# Editing a minibinder against a CheY-like receiver

The target is FOG: CheY-like receiver, from Gammaproteobacteria.

Target sequence: MTQATDILIVEDDPASRRLLLDVLENAGYRCQAVDNGEEGVQLASELSPRAILMDIKLPGVSGLVAAGRIREAEARRRETATIRTVLIIGMSAHAMKNDLEIIDQAGFDHFITKPFSYRVLLRYLQENLPADGMGL

Starting binder sequence: SREAEELRRALEEVARLPPEERPEAGERLARRFYERFGDATAAQQIEFFVEVGRIEDARRFFESYIEEVER

Predicted starting complex, target first:
Amino acid sequence: MTQATDILIVEDDPASRRLLLDVLENAGYRCQAVDNGEEGVQLASELSPRAILMDIKLPGVSGLVAAGRIREAEARRRETATIRTVLIIGMSAHAMKNDLEIIDQAGFDHFITKPFSYRVLLRYLQENLPADGMGL
Amino acid sequence: SREAEELRRALEEVARLPPEERPEAGERLARRFYERFGDATAAQQIEFFVEVGRIEDARRFFESYIEEVER
């Protein structure tokens, strides 16, 4: 049995971080949160989370750059091991319709527009990442 | 303020509801909060605490928020 992290949250706004942690941990996900893209990239490698919730607009390394780096590291690790693909969910203050190609090339699987409904987020996660995490 | 007092009273009314009624009532309270303060994250934090029955956390969050915005 491992103390794995299910969801890594990369969000610089403390109130948003608090809300996400409260909601997701109540739903049974094991979570960790950081407030910048550089730590997000580092912890994605160290924790091998099942999913990452990543704000697009971050101080320093943006969420777009961070996602790309995570995908690059993932590709390198896959050369020598079988690993699961991390689900990367972007959080954006504006609808990203006009930037769909940029978003896809950056390595995101899904986007949510802020302000988001925590119920909608939970429904998405439970459908794509059931909280129990037990492969047995 | 008068609006803050009205919201405080509404929170206490919702807090007395049985668990099955809390999600809808919490959503209505959160909508009123958002209409007053324009802060979707804060509104959802209150809504979540109400929905899961963490009423004292909802109260503490509300009072801390009001204290901050009225400073």
């Amino acid at each position: 049995m491992t103390q794995a992290t299910d969801i890594l949250i990369v969000e610089d706004d403390p109130a948003s971080r608090r809300l996400l942690l409260d909601v997701l941990e109540n739903a049974g996900y094991r979570c960790q949160a950081v407030d910048n893209g550089e730590e997000g990239v580092q912890l994605a490698s160290e924790l091998s989370p099942r999913a990452i919730l990543m704000d697009i607009k971050l101080p320093g390394v943006s969420g777009l750059v961070a996602a790309g780096r995570i995908r690059e590291a993932e590709a390198r690790r896959r050369e020598t091991a079988t690993i699961r693909t991390v689900l990367i969910i972007g959080m954006s203050a504006h609808a990203m319709k006009n930037d769909l190609e940029i978003i896809d090339q950056a390595g995101f699987d899904h986007f949510i527009t802020k302000p988001f409904s925590y119920r909608v987020l939970l429904r998405y996660l439970q459908e794509n990442l059931p909280a129990d995490g037990m492969g047995l | 303020s008068r609006e803050a007092e009205e919201l405080r009273r509404a929170l206490e009314e919702v807090a007395r509801l049985p668990p099955e009624e809390r999600p809808e009532a919490g959503e209505r309270l959160a909508r009123r909060f958002y209409e007053r303060f324009g802060d979707a994250t804060a509104a959802q934090q209150i809504e979540f605490f109400v929905e899961v029955g963490r009423i004292e956390d909802a109260r503490r969050f509300f009072e801390s928020y009001i204290e901050e915005v009225e400073r």

All structures and effects described here are predicted, and no binding measurements are involved.

## Step 1: A40P/T41V/Q45L/F49L

In the binder's third helix, A40 rests on target P115, T41 on target A15 and L19, and F49 grazes target R18 and D22. Q45 lies against target L19 and hydrogen-bonds to D22.

The edits are predicted to weaken binding, so the starting design remains the parent. P40 and L49 keep their predecessors' contacts, V41 trades L19 for S16, and L45 meets R18 and L19 but drops the D22 bond. Binder R54 gains a salt bridge to D22, while binder F48 loses its backbone hydrogen bond to target Y118. No single edit can be blamed.

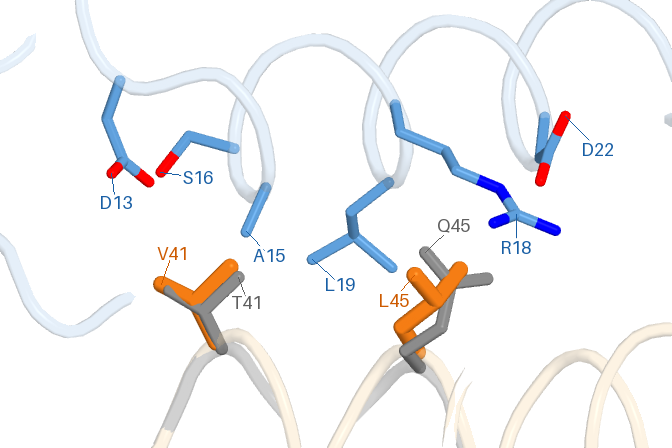
T41V and Q45L near target A15, S16, R18, L19 and D22, with old side chains gray, new ones orange and target residues blue. In every panel, a dashed line is a polar contact in that particular model; only those that persist from model to model count as bonds in the text.

## Step 2: Q45L

Alone, this edit replaces the amide bonded to target D22 with a hydrocarbon.

The variant underperforms badly in silico, has no reliable pose and is dropped. Losing a partner for D22 may contribute, although step 1 retained a pose with the same leucine.

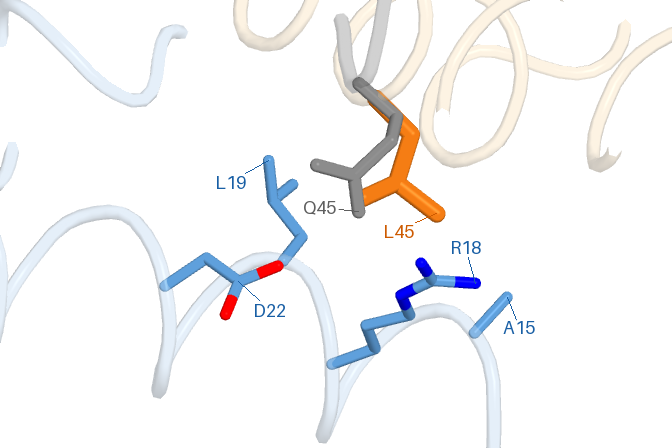
Q45L beside target R18, L19 and D22.

## Step 3: E47A

Binder E47, also in helix 3, lies against target Y118 and forms a salt bridge with target R119.

Alanine is predicted to be strongly deleterious, and the parent stands. No dependable complex emerges, probably because a methyl group supplies neither the reach nor the charge of glutamate.

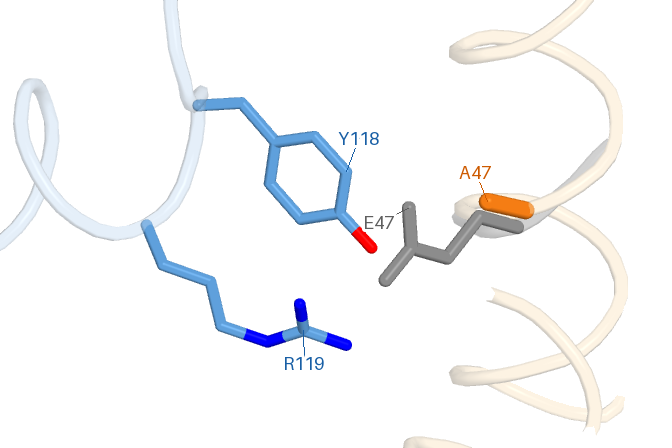
E47A near target Y118 and R119.

## Step 4: F49Y/E51R

Binder F49 only brushes target R18 and D22, while E51 hydrogen-bonds to target Y118 and pairs with R119.

The modelled interface improves, and this variant becomes the parent. Y49 hydrogen-bonds to D22, and R51 lies against R119 despite their like charges. Binder E27, in helix 2, now pairs with R119, while E47 exchanges that bridge for a hydrogen bond to Y118, and F48 loses its backbone bond. The tyrosine hydroxyl is a plausible source of the gain, but neither edit is isolated.

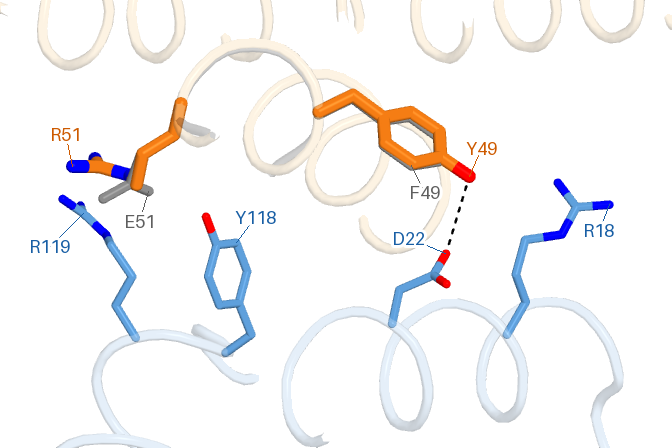
F49Y and E51R with target R18, D22, Y118 and R119.

## Step 5: Q45L

In this parent, Q45 touches target L19 and hydrogen-bonds to both its backbone and D22.

The edit is predicted to be neutral and is not kept. L45 sits against target R18 and L19. With Y49 also serving D22, the glutamine may have become dispensable.

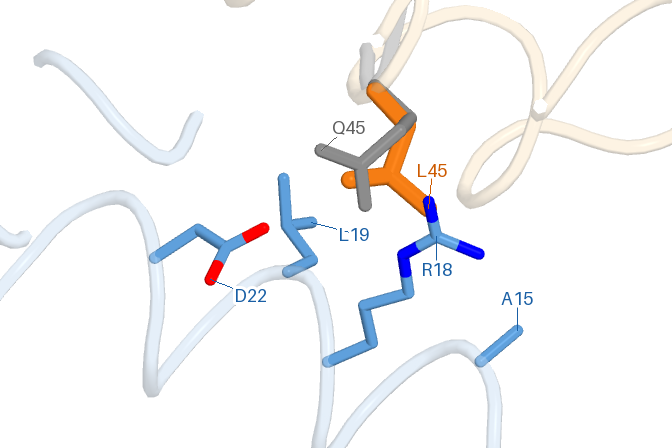
Q45L among target A15, R18, L19 and D22.

## Step 6: E47G/F61L

Binder E47 contacts and hydrogen-bonds to target Y118, and F61, in helix 4, skims target R18.

The variant is expected to be a much weaker binder and is discarded, with no trustworthy pose. Glycine removes the side chain and tends to destabilize helices, which fits step 3, but F61L may also contribute.

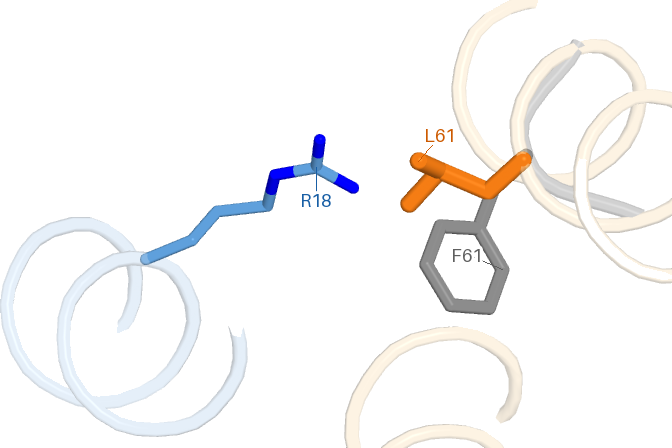
F61L near target R18, with the variant laid onto the parent's pose.

## Step 7: T41V

Binder T41 rests against target A15 and L19.

Valine is predicted to strengthen binding and is carried forward. It touches the same residues. Replacing a hydroxyl with a methyl preserves the branched shape and probably suits this nonpolar patch better.

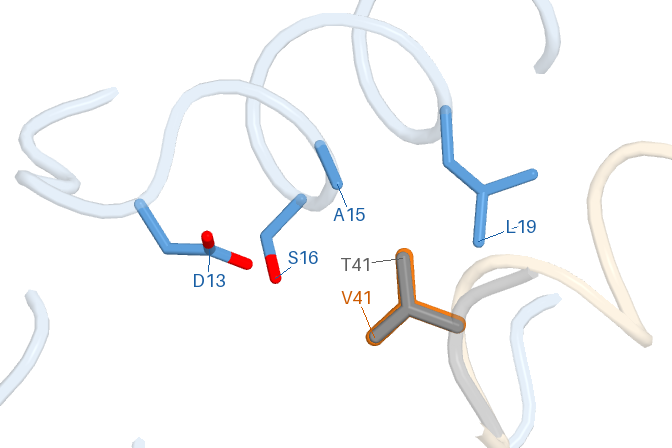
T41V beside target A15 and L19.

## Step 8: Q45L

With V41 in place, Q45 still touches target L19 and bonds to its backbone and to D22.

Predicted binding is essentially unchanged, so glutamine stays. L45 contacts target A15, R18 and L19. Salt bridges form from binder E47 to target R119 and from binder R54 to D22, while R51 moves off R119. These gains may simply offset the lost bonds.

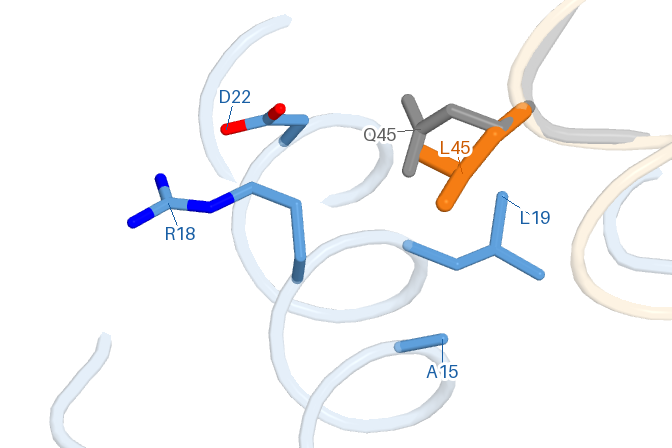
Q45L with target A15, R18, L19 and D22.

## Step 9: Q45Y/V52T

Binder Q45 engages target L19 and D22, whereas V52 makes only glancing contact with target N26.

The pair is predicted to weaken binding sharply and is rejected. No reliable pose is found. Tyrosine may be too bulky where leucine fits, though V52T could share responsibility.

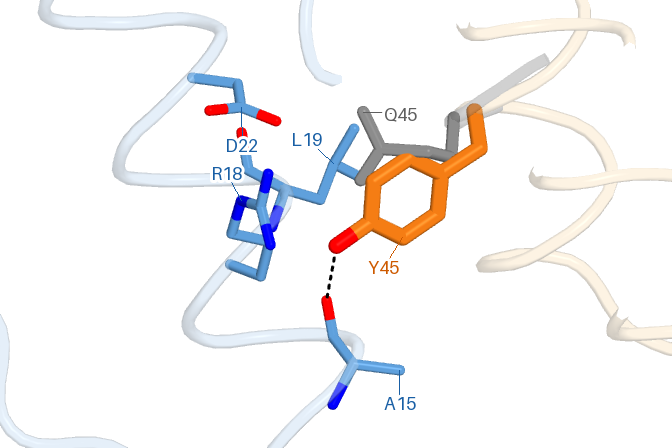
Q45Y near target R18, L19 and D22.

## Step 10: R60E

Binder R60, in helix 4, has no persistent target contact.

The charge reversal makes little difference in silico and is set aside. E60 also finds no steady partner, and a bridge from binder R54 to target D22 brings no evident benefit.

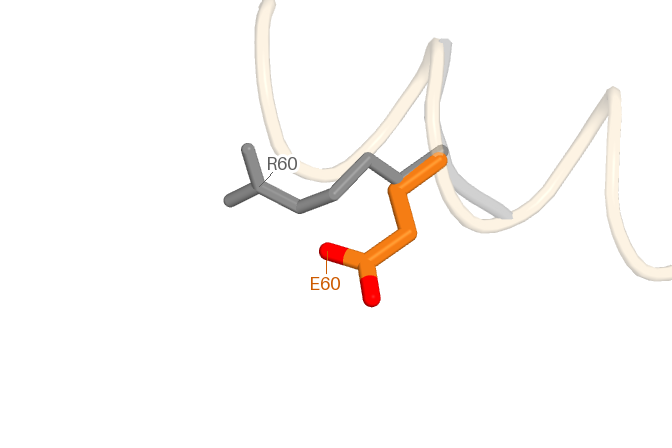
R60E, with no target residue close enough to be drawn.

## Step 11: R2S/V14A/Q45L/R60E

Binder R2 and V14, in helix 1, lack steady target contacts, as does R60. Q45 holds target L19 and D22.

This combination outperforms the parent in silico and replaces it. S2 and A14 still make no lasting contact, L45 lies against target R18 and L19, and E60 now forms a salt bridge with R18. Binder E47 bridges to target R119, and binder R54 to D22. Since Q45L and R60E were each neutral alone, they may cooperate around R18, but an effect of the helix 1 edits cannot be excluded.

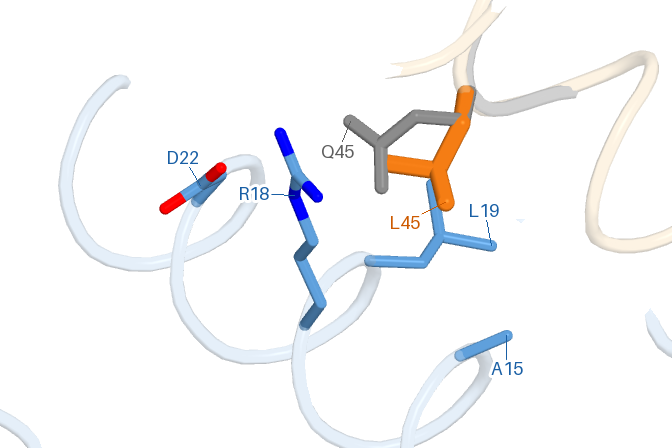
Q45L alongside target R18, L19 and D22.

## Step 12: R54L

Binder R54, in a loop, forms a salt bridge with target D22.

The modelled interface deteriorates severely, so arginine is retained. L54 has no stable target contact. The bridge probably matters in this parent, where position 45 no longer bonds to D22.

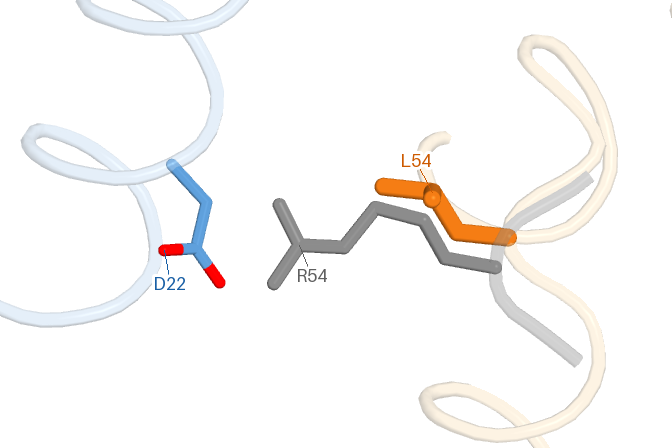
R54L near target D22.

## Step 13: V41L/Q44Y/Y49E/R51E

Binder V41 touches target A15 and L19. Q44 lies against target L19 and Y118 and hydrogen-bonds to the backbone of F116 and Y118. Y49 contacts and bonds to target R18 and D22, and R51 sits near target R119.

The set is predicted to be highly deleterious and is dropped, with no credible pose. Losing the Q44 amide and placing an acid near D22 are both plausible causes.

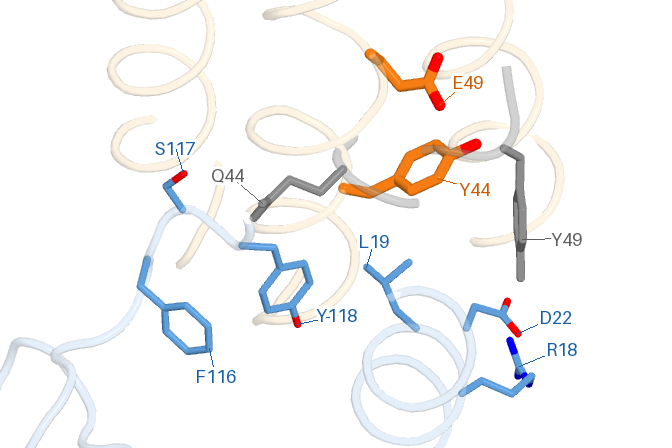
Q44Y and Y49E among target R18, L19, D22, F116 and Y118.

## Step 14: Y49H/R51L

Binder Y49 spans target R18 and D22, while R51 lies close to the like-charged target R119.

A far weaker binder is expected, and the parent stays. H49 bonds only to D22, and L51 grazes target Y118 and R119. Binder V41 loses target L19, E47 loses Y118, and R54 approaches the positive R18. The smaller ring may loosen the interface, although R51L confounds that reading.

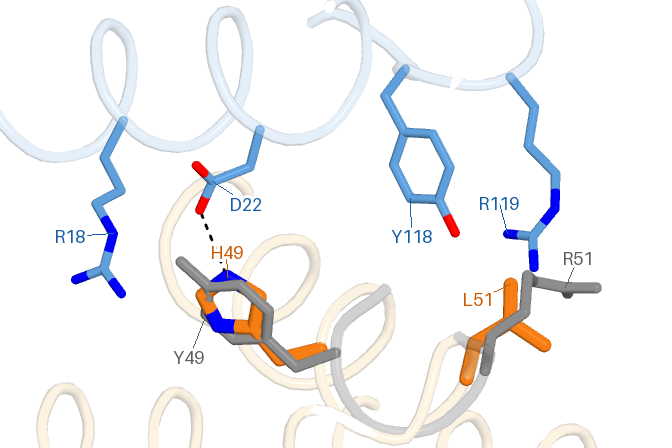
Y49H and R51L with target R18, D22, Y118 and R119.

## Step 15: V41I/L45Y/V52H/R54N

Binder V41 and L45 cover target A15, R18 and L19, V52 brushes target N26, and R54 pairs with target D22.

The variant falls far behind in silico and is not adopted. Its pose is unresolved. Tyrosine at 45 and loss of R54 echo steps 9 and 12, but their contributions cannot be separated.

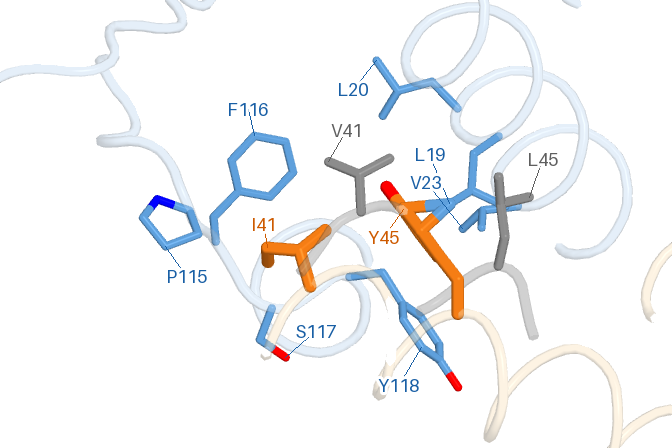
V41I and L45Y near target L19, V23, P115 and Y118.

## Step 16: Y49R

Binder Y49 lies against target R18 and D22 and hydrogen-bonds to both.

Arginine is predicted to weaken binding greatly, so tyrosine remains. R49 forms a salt bridge with D22 but brings positive charge close to R18, and binder V41 adds contact with target S16. A neutral aromatic side chain probably suits these opposite charges better.

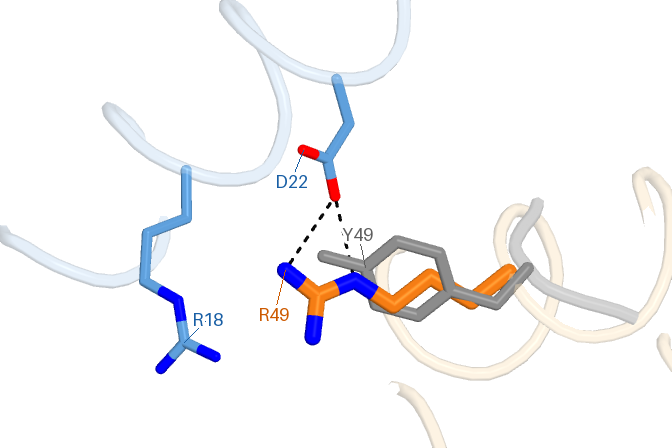
Y49R beside target R18 and D22.

## Step 17: A40E/R51E

Binder A40 makes light contact with target P115, and R51 sits near target R119.

The pair underperforms in silico and is not kept. E40 rests on P115, and E51 regains its bonds to target Y118 and R119, while binder E47 loses its hydrogen bond to Y118. The acids at 47 and 51 may compete, or E40 may suit proline poorly. A restored salt bridge does not guarantee improvement.

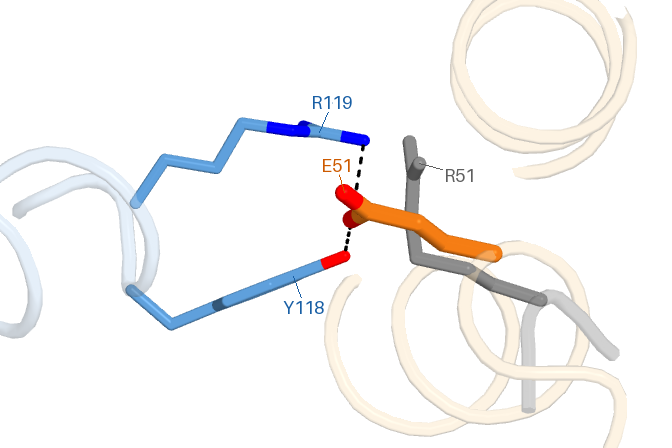
R51E near target Y118 and R119.

## Step 18: F61E

Binder F61 lies against target R18.

Glutamate is predicted to be very deleterious, and phenylalanine stays. E61 forms a salt bridge with R18 and binder L45 gains target A15, but binder Y49 loses its R18 hydrogen bond. The ring may position R18 or support the binder's fold in a way that charge cannot replace.

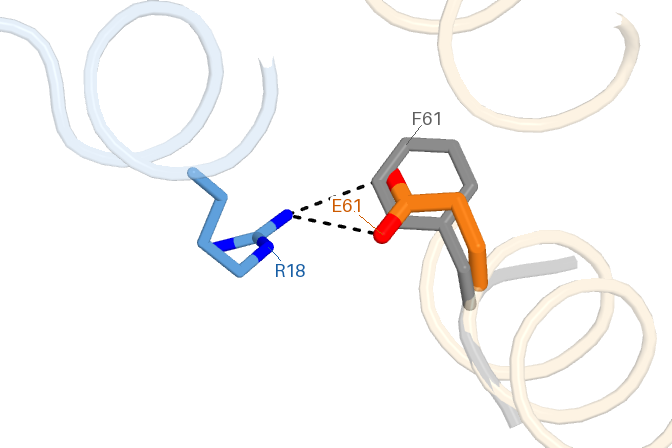
F61E beside target R18.

## Step 19: Q44R/E47L/Y49V/E60D

Binder Q44 bonds to the target backbone at F116 and Y118, and E47 engages target Y118 and R119. Y49 holds target R18 and D22, and E60 pairs with R18.

These edits are expected to give a much weaker binder and are rejected. No convincing pose remains, plausibly because polar contacts are disrupted on both sides of the interface.

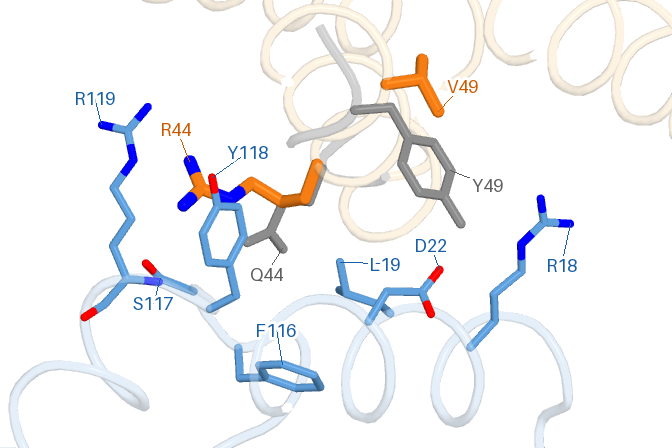
Q44R and Y49V near target R18, D22, F116 and Y118, with the variant laid onto the parent's pose.

## The final design

The best design comes from step 11 and carries R2S/V14A/T41V/Q45L/F49Y/E51R/R60E. Its interface is modelled with confidence, and it is expected to be a much stronger binder than the starting design.

Final binder sequence: SSEAEELRRALEEAARLPPEERPEAGERLARRFYERFGDAVAAQLIEFYVRVGRIEDAREFFESYIEEVER

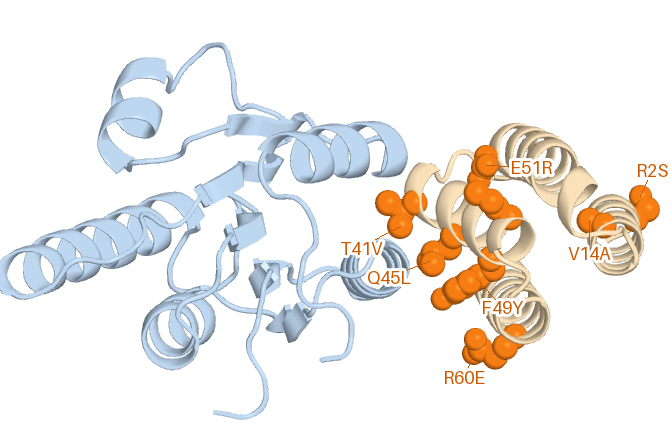
The final complex, with the target pale blue, the binder pale orange and side chains that differ from the start as orange spheres.

## What this target wants from a binder

The predictions favor an interface carried by binder helix 3, with modest nonpolar side chains over target A15 and L19. Valine suits position 41, and leucine fits 45 once Y49 is present. Binder Q44 reaches the target backbone at F116 and Y118, and F48 covers target D22, V23, N26 and Y118, though neither is tested alone.

Around target R18 and D22, the models prefer a neutral hydrogen-bonding aromatic at binder position 49, arginine at 54 and phenylalanine at 61, with E60 accompanying them. Target Y118 and R119 call for glutamate at binder position 47, and binder E27 also pairs with R119. The preference at 51 remains unresolved.

The predictions argue against shortening E47, removing the charge of R54 and, less certainly, placing tyrosine at 45. Above all, they discourage trading the aromatic ring at 49 or 61 for a salt bridge.